# Side-chain swaps in a nanobody against a DUF4286 protein

The target was a DUF4286 domain-containing protein from unclassified Bacteroidota.

Target sequence: MGEGPPNENQRSKTETPERETPTPKPPRMVIYEVNLAVESDRVNEYSAWLEEHVREMLELDGFENAALYARSSPEDTPDEDADAPDRVPEGERHWTVHYHLDSREALDRYLDEDADAMRADADSGGSGGAFFDSATVTERRVLESRKVFSHQER

Starting nanobody, numbered sequentially along the chain: QVQLVESGGGLVQAGGSLRLSCAASRRTDSLKAMAWFRQAPGKEREFVAKIGLKLGTTTYGDSVKGRFTISRDKGKNTVYLQMDSLKPEDTAVYYCAAARRFYPSVPESLFDYWGQGTQVTVSS

A model of the two together, with the target as the first chain:
Amino acid sequence: MGEGPPNENQRSKTETPERETPTPKPPRMVIYEVNLAVESDRVNEYSAWLEEHVREMLELDGFENAALYARSSPEDTPDEDADAPDRVPEGERHWTVHYHLDSREALDRYLDEDADAMRADADSGGSGGAFFDSATVTERRVLESRKVFSHQER
Amino acid sequence: QVQLVESGGGLVQAGGSLRLSCAASRRTDSLKAMAWFRQAPGKEREFVAKIGLKLGTTTYGDSVKGRFTISRDKGKNTVYLQMDSLKPEDTAVYYCAAARRFYPSVPESLFDYWGQGTQVTVSS
Repeated sequence: MGEGPPNENQRSKTETPERETPTPKPPRMVIYEVNLAVESDRVNEYSAWLEEHVREMLELDGFENAALYARSSPEDTPDEDADAPDRVPEGERHWTVHYHLDSREALDRYLDEDADAMRADADSGGSGGAFFDSATVTERRVLESRKVFSHQER
Repeated sequence: QVQLVESGGGLVQAGGSLRLSCAASRRTDSLKAMAWFRQAPGKEREFVAKIGLKLGTTTYGDSVKGRFTISRDKGKNTVYLQMDSLKPEDTAVYYCAAARRFYPSVPESLFDYWGQGTQVTVSS
């Protein structure tokens, strides 16, 4: 019972000059960014729902952690509200969720296999019910790590 | 291959409490969620509760919210269902289920492994 030599040690000939030890590819940490506009009078209810949704997302493979941000402009100050104490608040709040994933492959798996289910749950109003329509996903972006700048410890 | 074994069923008076346990045959990193379903005679199987095995995120069926609590032993292959304020309508065979993926939805087709069931009977 003999077989010819495996062909893997004779993978494509060395017709190109290539380095014999491939440079280890650094891990490509990615951030999946979801930007939201939330009606100002629904922020408390939507925020409670969003926090539960984020915790469900973190149950998925490859999701390491997440951070929720409120976006504002540098011109926003607390004292501007004193000039309009009796006006009905209008407009929308702008939120950003960053999901930190281990790799682009983990994000691609999520988009291919899980995103439809997680988005359908969000659209059905999971724990948020009818108030879910008070928010809009304004964009989704992928941020791939290129270089991290930090001071080094020791 | 994972085998799930339920225990803790029995007869209990309305208003009483009961705790079910589900042991998986071995700890495995391939399981991502465990759940309880129940089936009363002549009815379709109904979702009761689910827990994510990475972070412990829980989800409950509407008929049991506030009365039932799913939990797990950290580091062990055991999941529990604490059932409080039991009603005759809770009478059913309770099944443990496990899945290799976590989904927010709860149809039974998403669960890969099933136990044999344990009977819970709530007398009035």

Every statement about binding rests on a prediction, with structures and outcomes alike computed rather than measured.

## 1. Position 54

Swapping lysine 54 to valine in CDR2 put the candidate far behind the starting nanobody, the first reference. Lys54 had hydrogen-bonded to the backbone of target Leu58, Leu60 and Phe63, where a helix runs into a loop. With valine, the binder could not be placed reliably. Exposed carbonyls at a helix end suit a lysine amine, and a short hydrocarbon side chain probably removed that anchor.

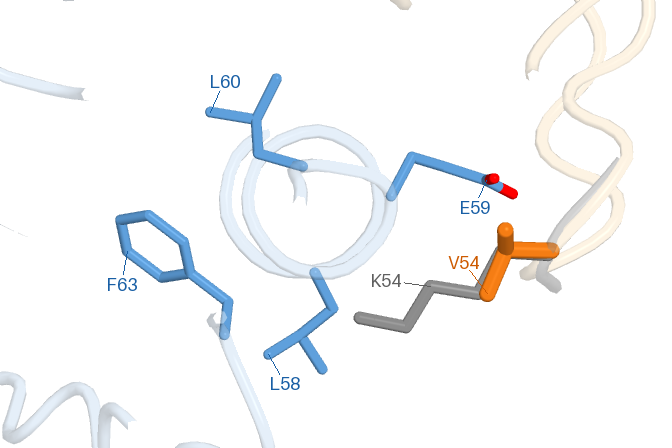
Lysine 54 to valine, overlaid on the earlier pose, with the old side chain in gray, the new one in orange and target Leu58, Glu59, Leu60 and Phe63 in blue. Throughout, dashed lines are the polar contacts of just the one model drawn; the discussion ignores those that don't recur across predictions.

## 2. Positions 30, 57 and 107

A candidate combining serine 30 to glycine, threonine 57 to tyrosine and proline 107 to serine ranked higher and became the reference. In CDR2, Tyr57 gave up threonine's side-chain hydrogen bond to target Glu59 but kept the backbone one, and lay across target Arg55, Glu56 and Glu59. Binder Pro104 also traded target Asp121 for Asp114. Positions 30 and 107 made no lasting contact before or after, so the broader tyrosine surface was the likeliest cause, although this candidate did not isolate it.

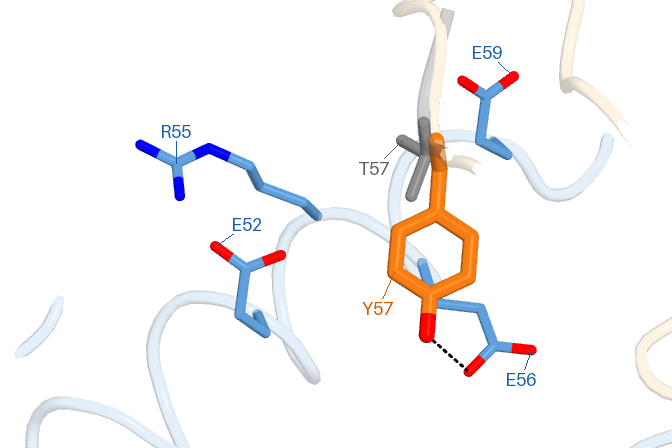
Threonine 57 to tyrosine beside target Glu52, Arg55, Glu56 and Glu59.

## 3. Position 102

Changing phenylalanine 102 to proline in CDR3 was predicted to be deleterious. Proline retained the contacts with target Glu56 and Glu59 and added Leu60 and Met118, but the binder shifted. Its Lys50 gained a salt bridge to target Glu56, while its Gly56 and Tyr57 lost their backbone hydrogen bonds to target Glu59. The new contacts apparently did not repay the disturbance to CDR2.

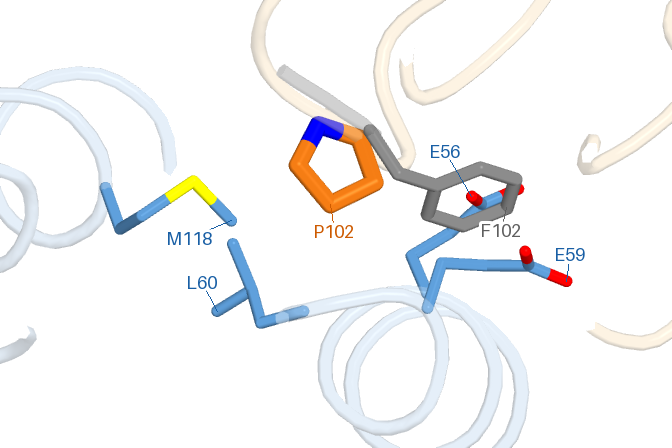
Phenylalanine 102 to proline near target Glu56, Glu59, Leu60 and Met118, with the old binder overlaid on the new pose.

## 4. Positions 55, 57 and 101

Together, leucine 55 to methionine, tyrosine 57 to arginine and arginine 101 to histidine ranked far lower. In the reference, binder Leu55 and Tyr57 had covered the target helix around Glu59, and Arg101 had formed salt bridges with target Glu113 and Asp114. No dependable complex emerged for the candidate. Disturbing both patches may have been too much, but no single swap could be blamed.

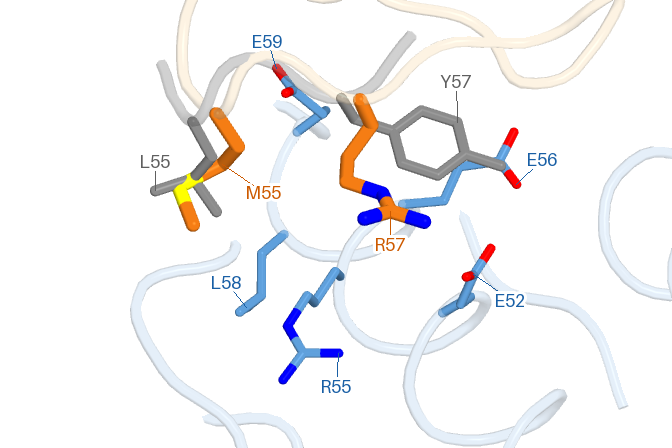
Tyrosine 57 to arginine and leucine 55 to methionine, with target Arg55, Glu56, Leu58 and Glu59.

## 5. Position 57

Returning tyrosine 57 to threonine came out behind in the prediction. Threonine recovered its side-chain hydrogen bond to target Glu59 but no longer reached Arg55 or Glu56. Because binder Gly30 and Ser107 stayed in place, this comparison isolated a benefit from tyrosine. Covering the helix seemed to be worth more than the extra polar contact.

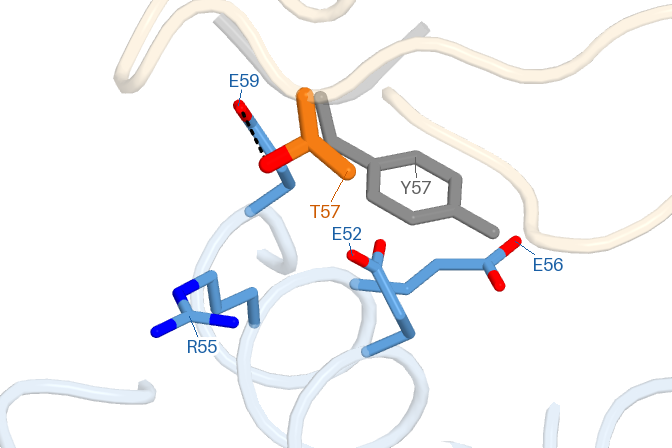
Tyrosine 57 to threonine beside target Glu52, Arg55, Glu56 and Glu59.

## 6. Positions 102, 103 and 104

Swapping phenylalanine 102 to leucine, tyrosine 103 to phenylalanine and proline 104 to leucine was expected to hurt greatly. In a shifted pose, Leu102 exchanged target Glu56 for Leu60, Phe103 rested on target Ala117, and Leu104 reached target His53, Glu56, Met118 and Asp121. New polar contacts also appeared, so the contacts did not readily explain the drop. Loss of the aromatic ring at 102 was one possible contributor.

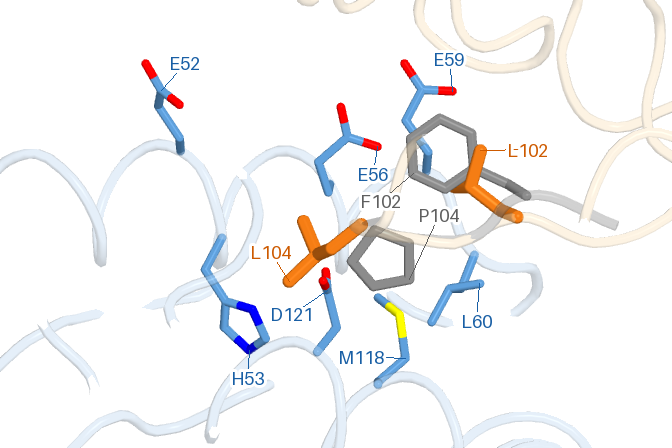
Proline 104 to leucine and phenylalanine 102 to leucine near target His53, Glu56, Glu59 and Met118, with the old binder overlaid on the new pose.

## 7. Position 57

The swap of tyrosine 57 to methionine ranked lower. Methionine touched the same target residues, added Glu52 and preserved the backbone hydrogen bond to Glu59, while binder Pro104 lost contact with target Asp114. Taken with the threonine result, this suggested that reach alone was insufficient and that a flat, rigid ring suited the helix surface better than a flexible chain.

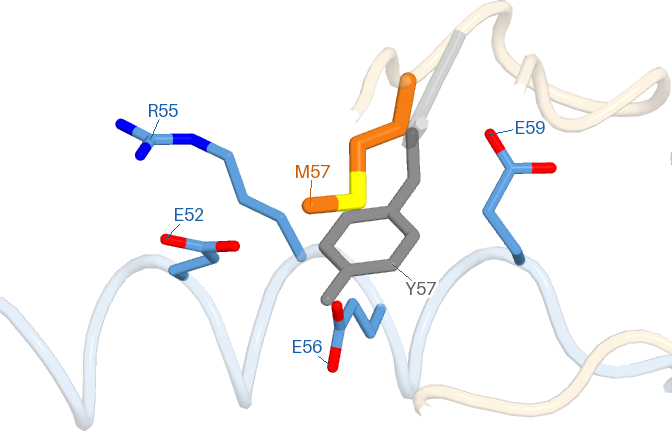
Tyrosine 57 to methionine beside target Glu52, Arg55, Glu56 and Glu59.

## 8. Position 104

Changing proline 104 to histidine was predicted to be beneficial, and the swap was carried forward. Proline had rested on target Asp114, Ala117 and Met118. As the pose shifted, histidine instead lay against target Glu52 and Glu56, hydrogen-bonding to Glu56 and making a backbone hydrogen bond with Asp121. Unlike proline, histidine can donate hydrogen bonds from both ring and backbone, which plausibly suited these acidic neighbours.

Elsewhere, binder Arg101 moved away from the like charge of target Arg109 and replaced its salt bridge to Glu113 with a hydrogen bond to that residue's backbone.

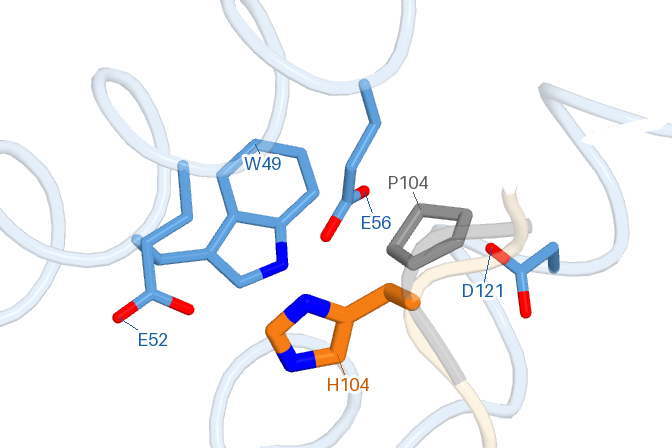
Proline 104 to histidine near target Trp49, Glu52, Glu56 and Asp121, with the old binder overlaid on the new pose.

## 9. Position 52

With the swap of glycine 52 to tyrosine, the candidate fell far behind the new reference. This CDR2 glycine had only grazed target Glu59, yet replacing it left no credible binding arrangement. Its value probably lay in being small enough to let the loop sit close to the target helix.

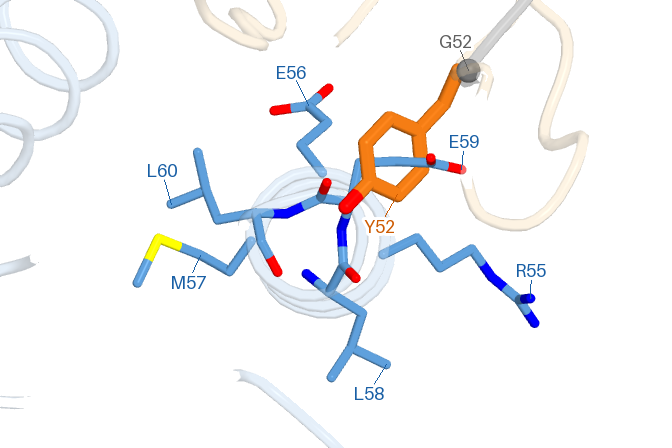
Glycine 52 to tyrosine, overlaid on the earlier pose, with target residues Arg55 through Leu60.

## 10. Positions 55, 56 and 105

The combination of leucine 55 to phenylalanine, glycine 56 to tryptophan and serine 105 to arginine ranked much lower. Both CDR2 positions kept their contacts, but the larger rings added none. In CDR3, Arg105 leaned on target Ala117 and forfeited serine's hydrogen bonds to target Asp121. Binder Lys32 and Lys54 also lost some packing. Either the added bulk or the missing hydrogen bonds could have been responsible.

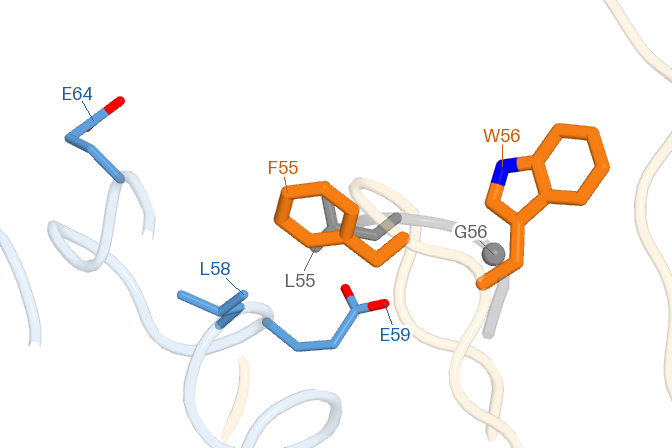
Leucine 55 to phenylalanine and glycine 56 to tryptophan, with target Leu58, Glu59 and Glu64.

## 11. Position 102

Swapping phenylalanine 102 to asparagine was predicted to be strongly deleterious. Asparagine still touched target Glu56 and Glu59, but binder Gly56 lost its backbone hydrogen bond to Glu59, and binder Lys32 and Lys54 lost packing against target Asp61 and Leu58, respectively. As with proline, the effects spread into CDR2, suggesting that the phenyl ring helped seat the neighbouring loops.

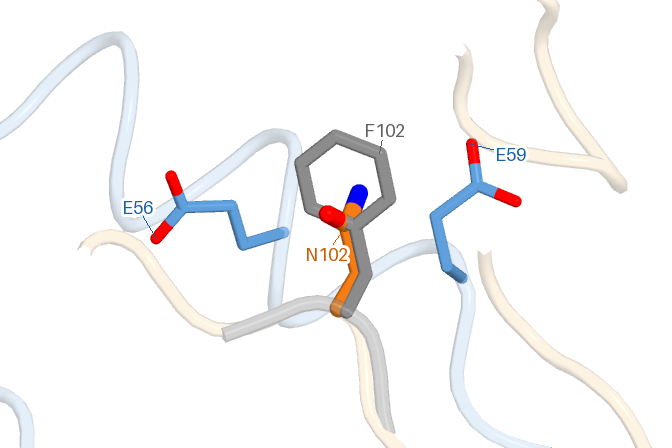
Phenylalanine 102 to asparagine beside target Glu56 and Glu59.

## 12. Positions 52, 55 and 103

A candidate carrying glycine 52 to asparagine, leucine 55 to tyrosine and tyrosine 103 to lysine came out far behind. Leu55 had sat against target Leu58 and Glu59, and Tyr103 against target Ala117, Met118 and Asp121. The new complex was too uncertain for contacts to be assigned. Crowding at 52 would fit the earlier result there, but the other swaps may also have mattered.

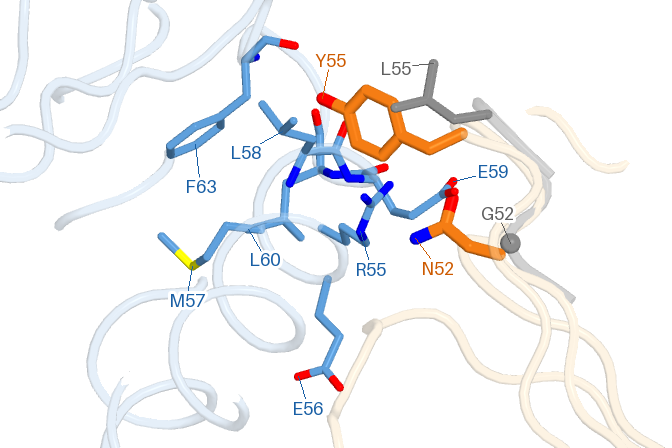
Leucine 55 to tyrosine and glycine 52 to asparagine, overlaid on the earlier pose, with target Arg55 through Leu60 and Phe63.

## 13. Position 32

Changing lysine 32 to asparagine in CDR1 came out ahead in the prediction, making this candidate the reference. The shorter, neutral residue gave up a salt bridge with target Asp61 and contact with Leu60, settling against Glu59 instead. Binder Tyr57 regained its packing against target Glu59, and binder Arg100 formed salt bridges with target Glu113 and Asp114. The benefit may therefore have been indirect, with a better fit elsewhere outweighing the lost charge pair.

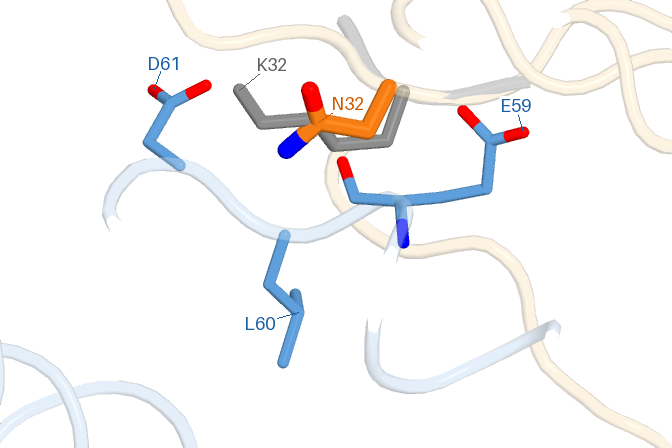
Lysine 32 to asparagine beside target Glu59, Leu60 and Asp61.

## 14. Positions 32, 52 and 109

Made together, asparagine 32 to lysine, glycine 52 to tyrosine and serine 109 to glutamate were expected to hurt severely. Asn32 and Gly52 had both bordered target Glu59, whereas Ser109 had made no persistent contact. The candidate found no convincing position on the target. It undid a favourable swap and repeated a damaging one, so the effect of Glu109 remained unknown.

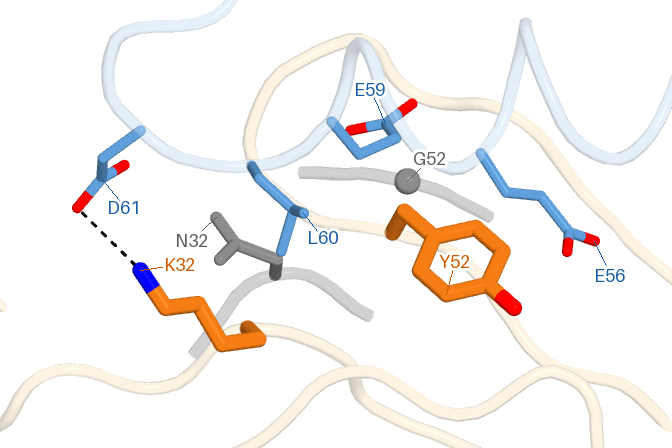
Asparagine 32 to lysine and glycine 52 to tyrosine, with target Glu56, Glu59, Leu60 and Asp61.

## 15. Position 52

On its own, glycine 52 to tyrosine ranked far below the Asn32 reference. Glycine's glancing approach to target Glu59 again gave way to a complex that could not be modelled reliably. Tyrosine thus fared badly with either lysine or asparagine at binder position 32, strengthening the inference that position 52 lacked room.

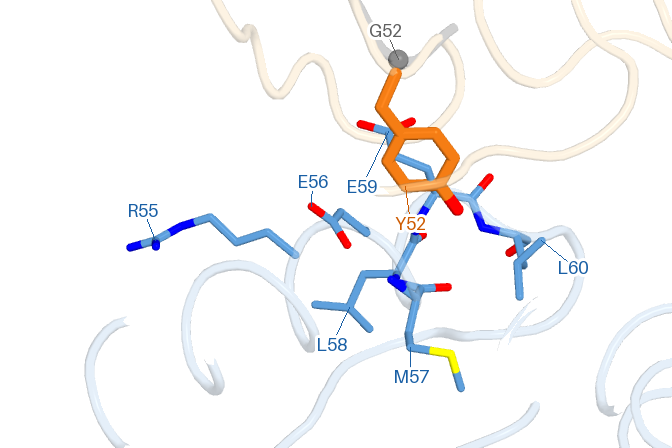
Glycine 52 to tyrosine, superimposed on the earlier pose, beside target residues Arg55 through Leu60.

## The final design and what the target favoured

Candidate 13 was the best overall and ranked far above the start, with a confidently predicted interface. It carried serine 30 to glycine, lysine 32 to asparagine, threonine 57 to tyrosine, proline 104 to histidine and proline 107 to serine.

Final sequence: QVQLVESGGGLVQAGGSLRLSCAASRRTDGLNAMAWFRQAPGKEREFVAKIGLKLGYTTYGDSVKGRFTISRDKGKNTVYLQMDSLKPEDTAVYYCAAARRFYHSVSESLFDYWGQGTQVTVSS

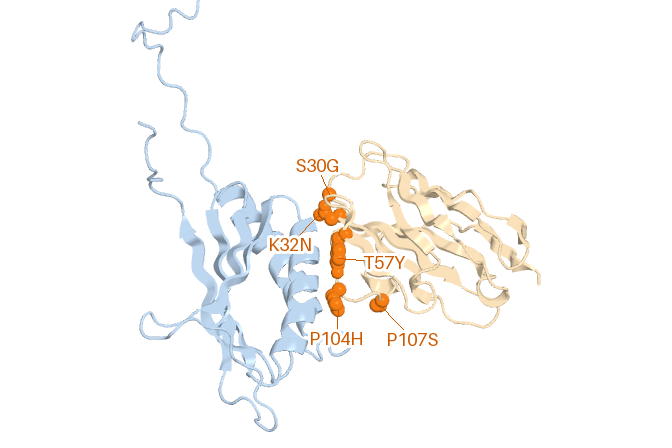
The final complex, with the target in pale blue, the binder in pale orange and side chains that differ from the start as orange spheres.

The predictions favoured a binder that held CDR2 close against the end of a target helix, with positions 53 to 57 making backbone hydrogen bonds to target Glu59. The preferred binder residues were glycine at 52 for apparent clearance, lysine at 54 to reach the target backbone, and tyrosine at 57 to cover the helix. Leu55 supplied hydrophobic packing, although it was never changed alone. Nearby, phenylalanine was favoured at 102, and the shorter asparagine was preferred to lysine at 32.

In CDR3, the favoured design met an acidic surface with positive charges and hydrogen-bond donors. Binder Arg100 and Arg101 engaged target Glu113 and Asp114, His104 bonded to target Glu56 and Asp121, and Ser105 to target Asp121 and Ser124, while Tyr103 covered target Ala117 and Met118. Of these, only His104 was tested by a single swap.

The predictions argued against bulk at 52, a short nonpolar residue at 54, and removal of the aromatic rings at 57 and 102. Extra contacts alone did not ensure a higher rank, and the favoured swaps were those that improved the apparent fit while preserving the backbone hydrogen bonds around target Glu59.